User: The target is a STAS/SEC14 domain-containing protein from Lysobacter: MEVTMQTDVRIAGDTLILRIEGHATLADARAAAFDAVMLCRDRGLRRLLLDFLDAAVEPPPFYVQRIDIVQEWAEAAPDGFSLALAAPEALLRPDRAGLYVASRLGLDAHAFTDRVEADRWLRQVRPEETPHERRPAP

The starting design is an 82-residue minibinder: GLADMTPDELIARLGELADLLDSEDYAEAYYEQTFVIHELKRQGDPRAANLKRVKRRGEPQDPETANEGAARLLARMAREDR

A model of the two together, with the target as the first chain:
């Protein structure tokens, strides 16, 4: 029997962190991520880390699902919002498509396979800074 | 690209995409609506307030065919951005 998805939500400074572990369906992971974006909106938080590095969401989402998922994040995101996704390579492929969709929908988002790099990128975010001045994802 | 289009041109594009919804290019047209509506909202046009993607009637497109259409859209848009 596969390990059931487990979630943990915490706030570290001004960053909300959603951690998912275990086997997750795309639907469950998507719902948890959307709820985290909404919680950021409700609490006035402008930084979200989606930490999926210990999650198994396979197969990766289709292109149609990536457009729909990023669209709902972009629509729900508060002003000045930055989102980092830390996830296994298998979930991120093709991660340029998701990043491209995010940029076209005005969502400041990046993806990482390293939790430390994701956290570092989020810490560079300031409400008064322009997002394009930050360093690209590894 | 879409950023160079006026609000009237973006509305006209939505009309063109609606005409493609009964064609083999359904998924590509359906998902392009997302980006056209977003651009209209970004430009502050009040016509965008209640716009949603228009679907064709009938059976849903096969998931693999839909995925291929979305992939073609993203590849085309990325080429146009260059």
């Amino acid at each position: 029997m596969e390990v059931t998805m487990q979630t943990d939500v915490r706030i570290a400074g001004d960053t909300l962190i959603l951690r998912i572990e275990g086997h997750a369906t795309l639907a469950d992971a998507r719902a948890a991520a959307f709820d985290a974006v909404m919680l950021c909106r409700d609490r006035g938080l402008r930084r979200l880390l989606l930490d999926f590095l210990d999650a198994a969401v396979e197969p990766p989402p289709f292109y149609v699902q990536r457009i729909d998922i990023v669209q709902e994040w972009a629509e729900a995101a508060p002003d000045g919002f930055s989102l980092a996704l830390a996830a296994p390579e298998a979930l991120l492929r093709p991660d340029r498509a998701g990043l491209y969709v995010a940029s076209r929908l005005g969502l400041d988002a990046h993806a990482f396979t390293d939790r430390v790099e994701a956290d570092r990128w989020l810490r560079q975010v300031r409400p008064e800074e322009t997002p394009h001045e930050r360093r690209p994802a590894p | 690209g879409l950023a160079d289009m006026t609000p009237d041109e973006l509305i006209a594009r939505l009309g063109e995409l609606a005409d493609l919804l009964d064609s083999e290019d359904y998924a590509e047209a359906y998902y392009e609506q997302t980006f056209v509506i977003h651009e209209l909202k970004r430009q502050g046009d009040p016509r965008a307030a209640n716009l949603k993607r228009v679907k064709r009637r009938g059976e849903p497109q096969d998931p693999e065919t839909a995925n291929e259409g979305a992939a073609r859209l993203l590849a085309r848009m990325a080429r146009e951005d260059r």

Where do they meet?

Advisor: Binder helices 2 and 4 lie against a mostly helical site. There the target presents F62, Y63, V64, I67, Y100, V101 and L105, along with polar D68, Q71, E75, D95 and R104. All structures and binding changes here are computed, not measured. Each candidate is built on and compared with the best design so far, called the reference.

User: What do the binder substitutions F35S and N67E do together?

Advisor: Predicted affinity falls sharply. In the reference, F35 rests on target V101, R104 and L105, while N67 touches target F62 and hydrogen-bonds to the Y63 backbone. The candidate cannot be placed reliably, and neither substitution can be blamed alone.

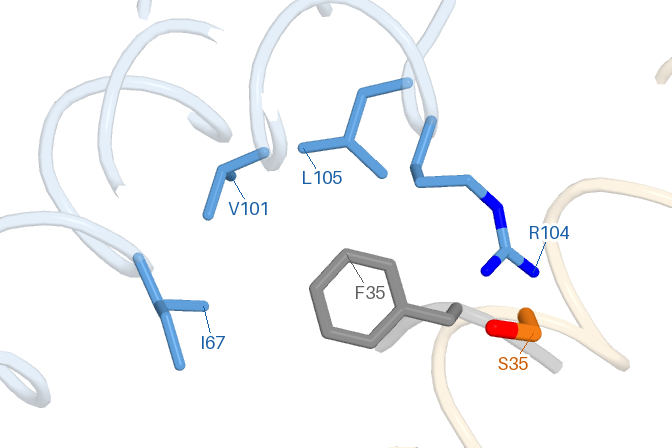
F35S is overlaid on the reference pose, with the old side chain gray, the new one orange, and target I67, V101, R104 and L105 blue. Here and below, any dashes link polar atoms that lie close in one sampled model; only those that persist from model to model count as bonds in the text.

User: What about M77L?

Advisor: Computed binding is about the same, so M77 stays. Both side chains touch target Y100 and R104, and the hydrogen bond to Y100 persists because it comes from the binder's backbone.

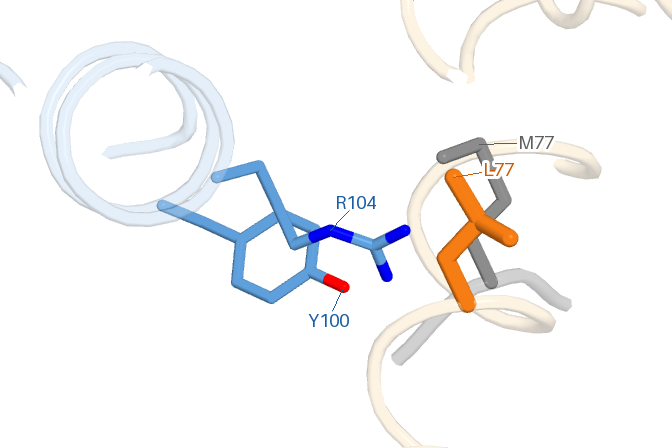
M77L is shown with target Y100 and R104.

User: And L74K?

Advisor: This is a far poorer predicted binder. L74, on helix 4, nestles among target Y63, I67, Y100 and V101. Lysine yields no dependable pose, probably because burying a charge there is costly.

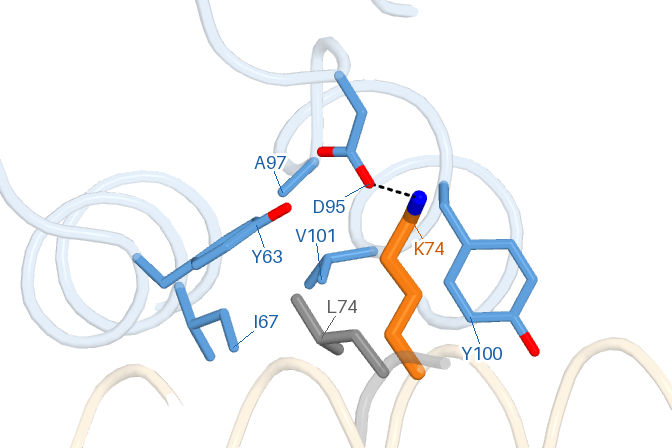
L74K appears among target Y63, I67, Y100 and V101.

User: How does F35R fare?

Advisor: The modelled interaction gets much weaker, with no clear binding arrangement. Arginine replaces the ring covering target V101 and L105, and may also repel target R104.

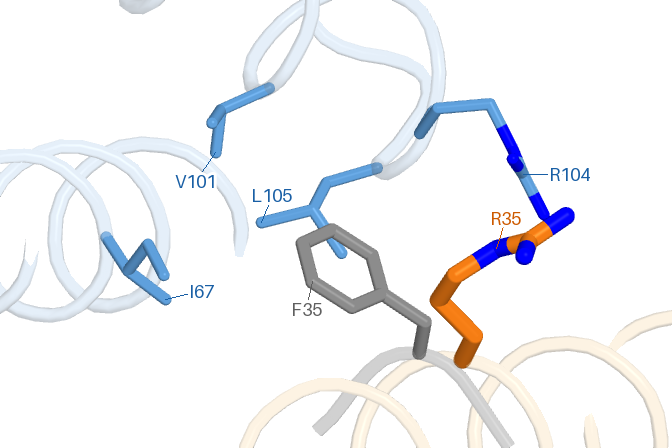
F35R is overlaid on the reference pose beside target V101, R104 and L105.

User: What happens with T34R and N67M?

Advisor: Computed binding goes down steeply. T34 hydrogen-bonds to target Q71 and touches L105, and N67 bonds to the target backbone, which a methionine side chain cannot do in the same way. With no trustworthy pose and both changed together, their effects cannot be separated.

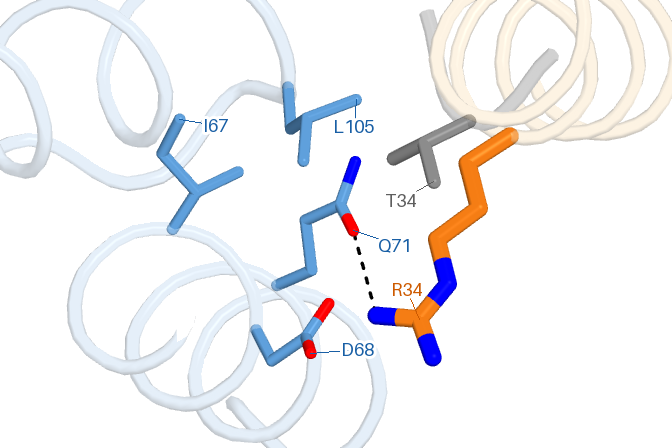
T34R is shown with target I67, D68, Q71 and L105.

User: And A70V with D81E?

Advisor: Predicted affinity hardly moves, and neither is kept. Valine adds target I67 to alanine's contacts with Y63 and V64. Glutamate retains the salt bridge to target R104 but loses aspartate's hydrogen bond and packing with Y100. The effects may cancel, or both may be small.

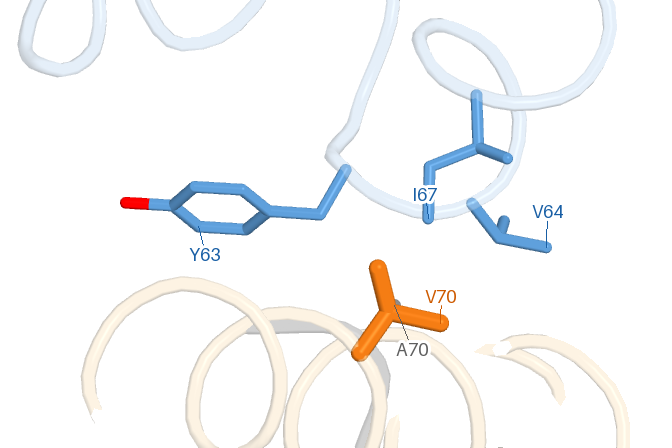
A70V faces target Y63, V64 and I67.

User: What about L2G with A70L?

Advisor: The modelled interface deteriorates greatly. Binder loop residue L2 only grazes target R104, and glycine makes no lasting contact. L70 reaches target I67, but binder L74 loses it, while binder P63 and A66 pick up target F62 and V64. Bulk at 70 may shift the helix, though L2G could contribute.

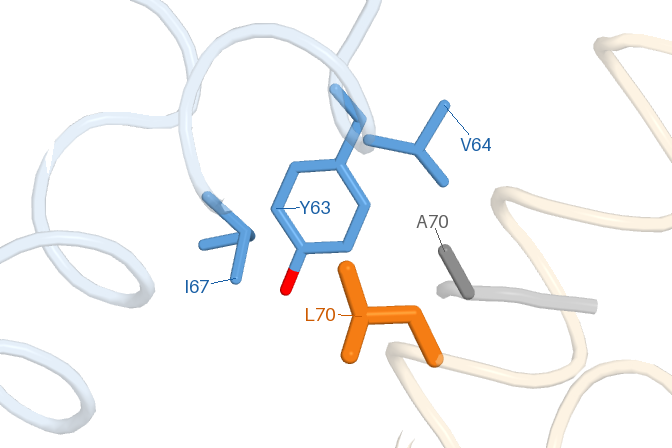
A70L is drawn beside target Y63, V64 and I67.

User: What does T34K do?

Advisor: Predicted affinity falls a long way, and no convincing complex emerges. Compact threonine sits against target Q71 and L105. As with the arginine candidate, a long, positive side chain seems to fit poorly there.

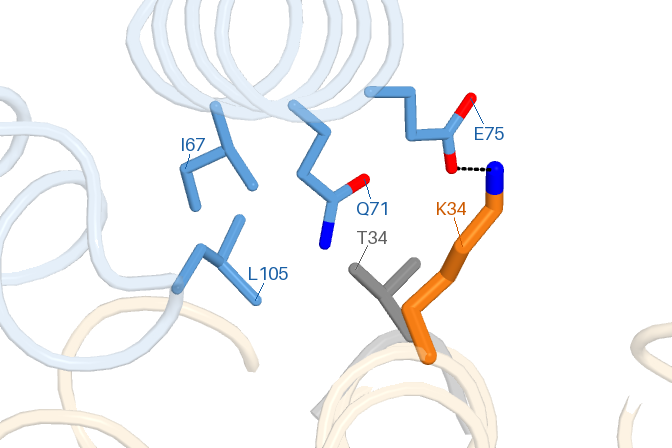
T34K appears with target I67, Q71, E75 and L105.

User: And H38Y with M77L?

Advisor: The modelled interface improves, making this the new reference. Y38 gives up histidine's hydrogen bond to the target L105 backbone, but still touches L105, adds Q71 and hydrogen-bonds to E75. Binder F35 gains target I67, while L77 keeps target Y100 and loses R104. Since M77L alone is neutral, tyrosine's longer reach probably supplies the gain.

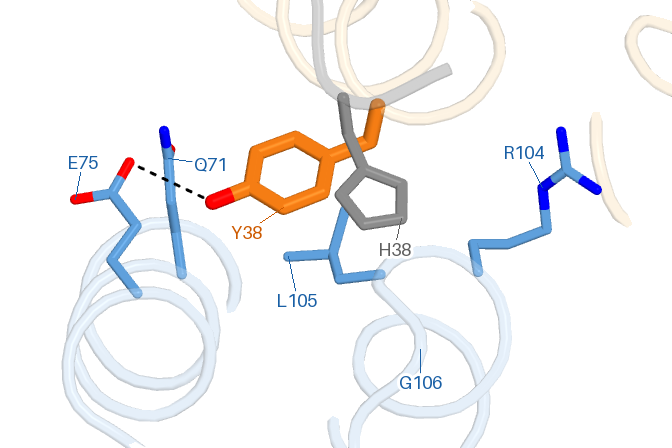
H38Y is shown with target Q71, E75, R104 and L105.

User: How about R53H?

Advisor: The candidate is a much poorer predicted binder. R53 reaches from a binder loop to form a salt bridge with target D68. Histidine, shorter and mostly neutral, only brushes target Q71, and binder T34 loses its hydrogen bond to that residue. The charge pair likely anchors this edge.

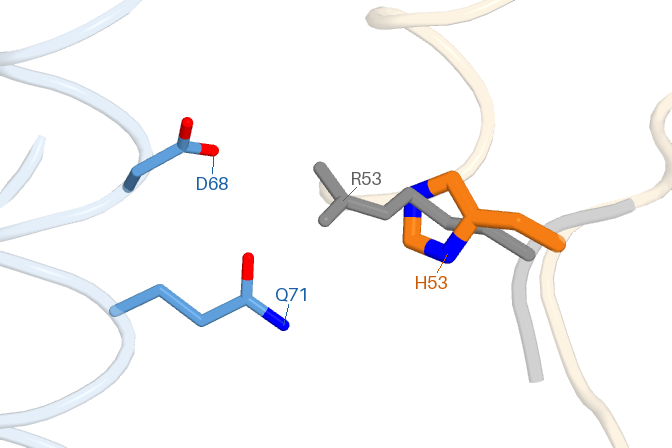
R53H appears near target D68 and Q71.

User: And L2F?

Advisor: Computed binding goes down. Either side chain merely skims target R104, so the local contacts do not explain it. Elsewhere, binder Y38 and L77 gain contact with R104, but Y38 loses its bond to target E75 and binder F35 loses target I67.

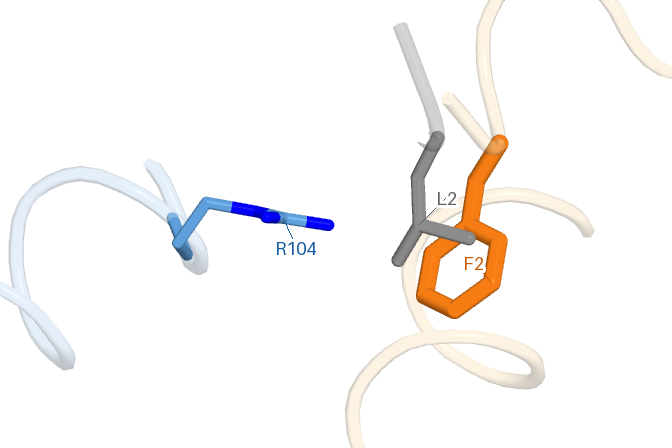
L2F is drawn with target R104.

User: What does E39D change?

Advisor: The modelled interaction holds about steady, and E39 stays. Either acid, on helix 2, forms a salt bridge with target R104. Some contacts elsewhere lapse, including binder Y38's bond to target E75, which suggests that bond is not decisive alone.

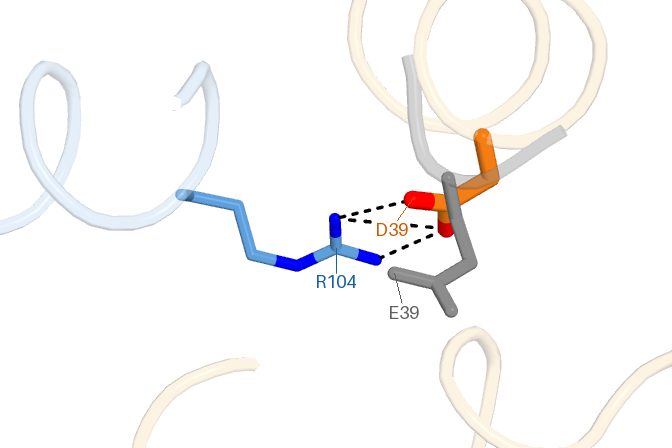
E39D is shown beside target R104.

User: What about A71F?

Advisor: Predicted affinity falls heavily. Both residues touch target Y63, and binder D81 loses its packing against target Y100. That hardly explains so large a drop, though the ring may be too bulky for helix 4 to sit properly.

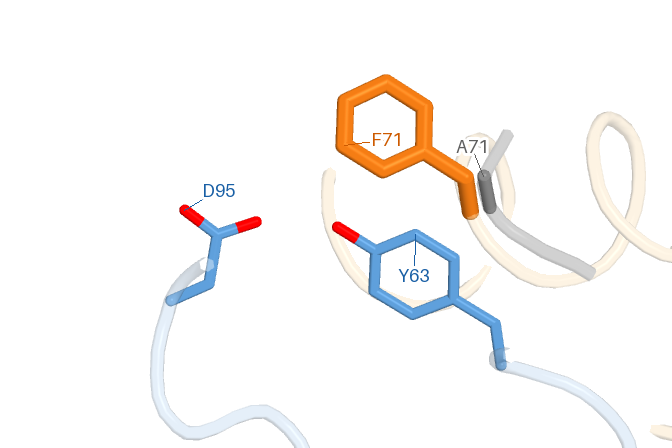
A71F appears with target Y63 and D95.

User: And A78R?

Advisor: Predicted affinity rises, and this candidate becomes the reference. Alanine touches only target Y100. Arginine keeps that contact and extends to D95 in a target loop, adding packing, a salt bridge and a hydrogen bond to its backbone. Length and complementary charge probably both help.

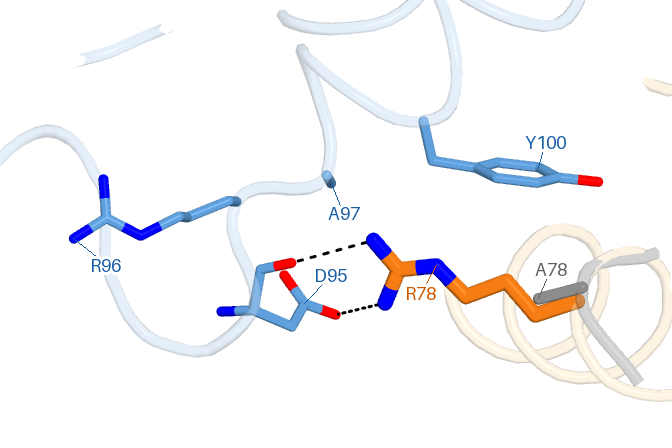
A78R is shown with target D95, R96, A97 and Y100.

User: What happens with Y31F and L77M?

Advisor: The modelled interaction gets weaker. F31 still lies against target V64, I67 and D68, but lacks the hydroxyl that bonds to D68. M77 regains target R104, while binder Y38 and E39 lose their polar links to the target. Methionine and leucine perform alike at 77 in the earlier comparison, so the missing hydroxyl is the likelier cause.

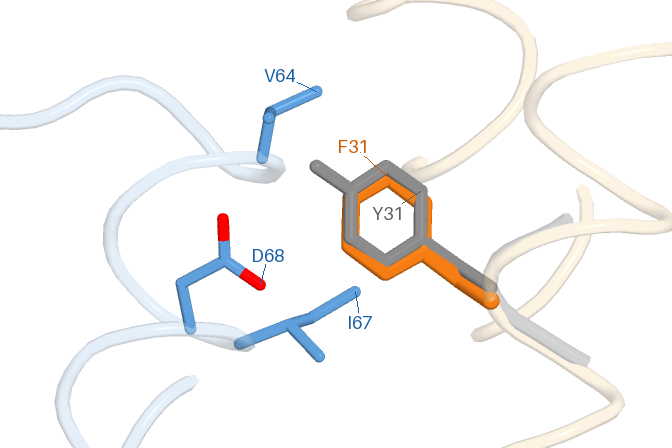
Y31F faces target V64, I67 and D68.

User: How does E39K fare?

Advisor: It is a poorer predicted binder. The salt bridge to target R104 disappears, and lysine finds no stable partner. Given that aspartate is tolerated, negative charge appears to be what matters here.

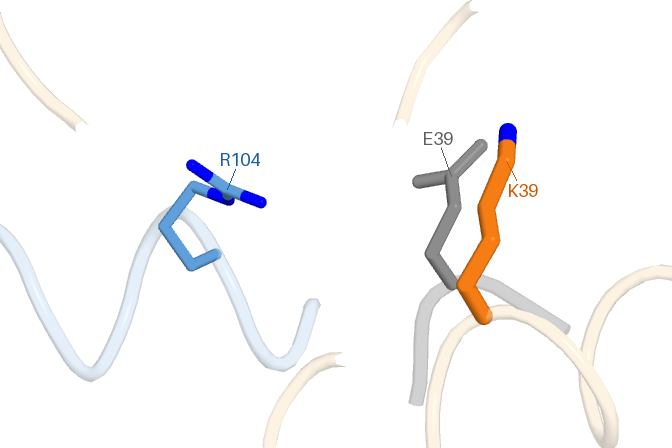
E39K is drawn near target R104.

User: And R78W?

Advisor: Computed binding goes down sharply. Tryptophan touches target Y100 but loses every link to D95, and binder E39 loses its salt bridge too. A large ring apparently cannot replace arginine's charge pairing.

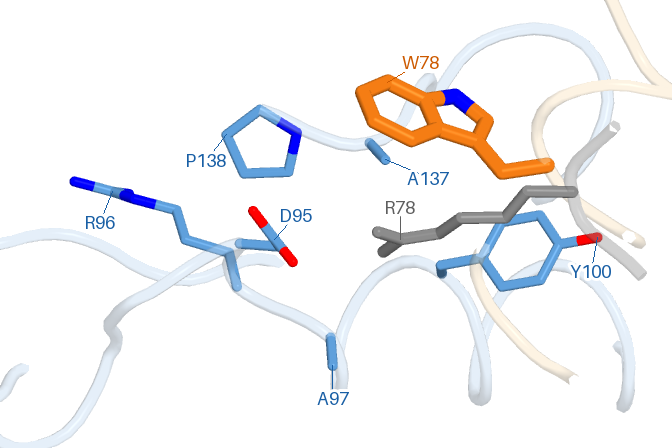
R78W appears with target D95, R96, A97 and Y100.

User: What about Y38H with L74Y?

Advisor: The modelled interface deteriorates severely, leaving no reliable pose. Y38H removes the tyrosine that reaches target Q71 and E75, while L74Y puts a larger, more polar group among target Y63, I67, Y100 and V101. The starting design docks with H38, so L74Y is the stronger suspect, though it is not tested alone.

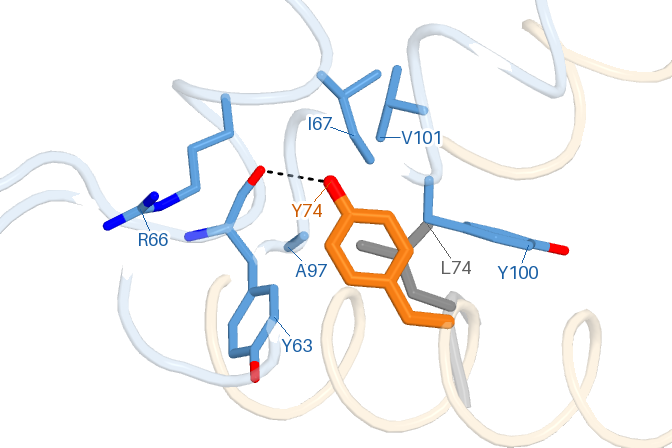
L74Y is shown among target Y63, I67, Y100 and V101.

User: Which design comes out best overall?

Advisor: The one carrying H38Y, M77L and A78R. It is a far better predicted binder than the start, with a confidently modelled interface: GLADMTPDELIARLGELADLLDSEDYAEAYYEQTFVIYELKRQGDPRAANLKRVKRRGEPQDPETANEGAARLLARLRREDR

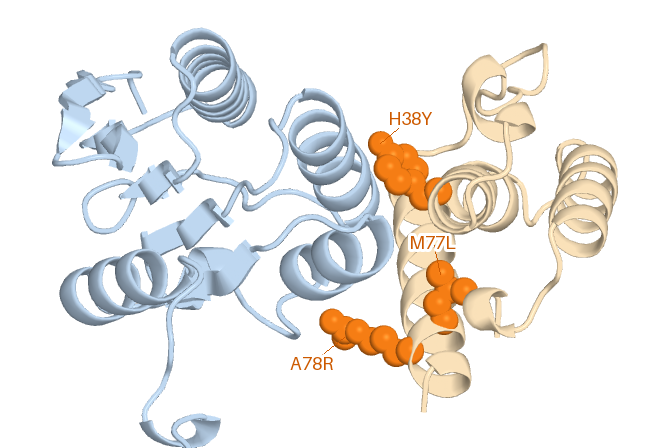
The final complex shows the target in pale blue and the binder in pale orange, with substituted side chains as orange spheres.

User: What does this target want from a binder?

Advisor: The predictions favor a closely fitted hydrophobic center, with binder F35 and L74 covering the target surface around I67 and V101, and small residues at 70 and 71 against target Y63. Position 77 accepts leucine or methionine.

Around that center, they favor matched charges: binder R53 with target D68, binder R78 with target D95, and an acid at 39 with target R104. They also favor tyrosines at 31 and 38, reaching target D68 and E75, and compact T34 beside target Q71. Binder N67 and D81 keep hydrogen bonds to target Y63 and Y100, although no candidate isolates their value.

The changes to avoid, by these predictions, are positive charge at 34, 35, 39 or 74, loss of either arginine at 53 or 78, a bulky ring at 71, and probably leucine at 70 or tyrosine at 74.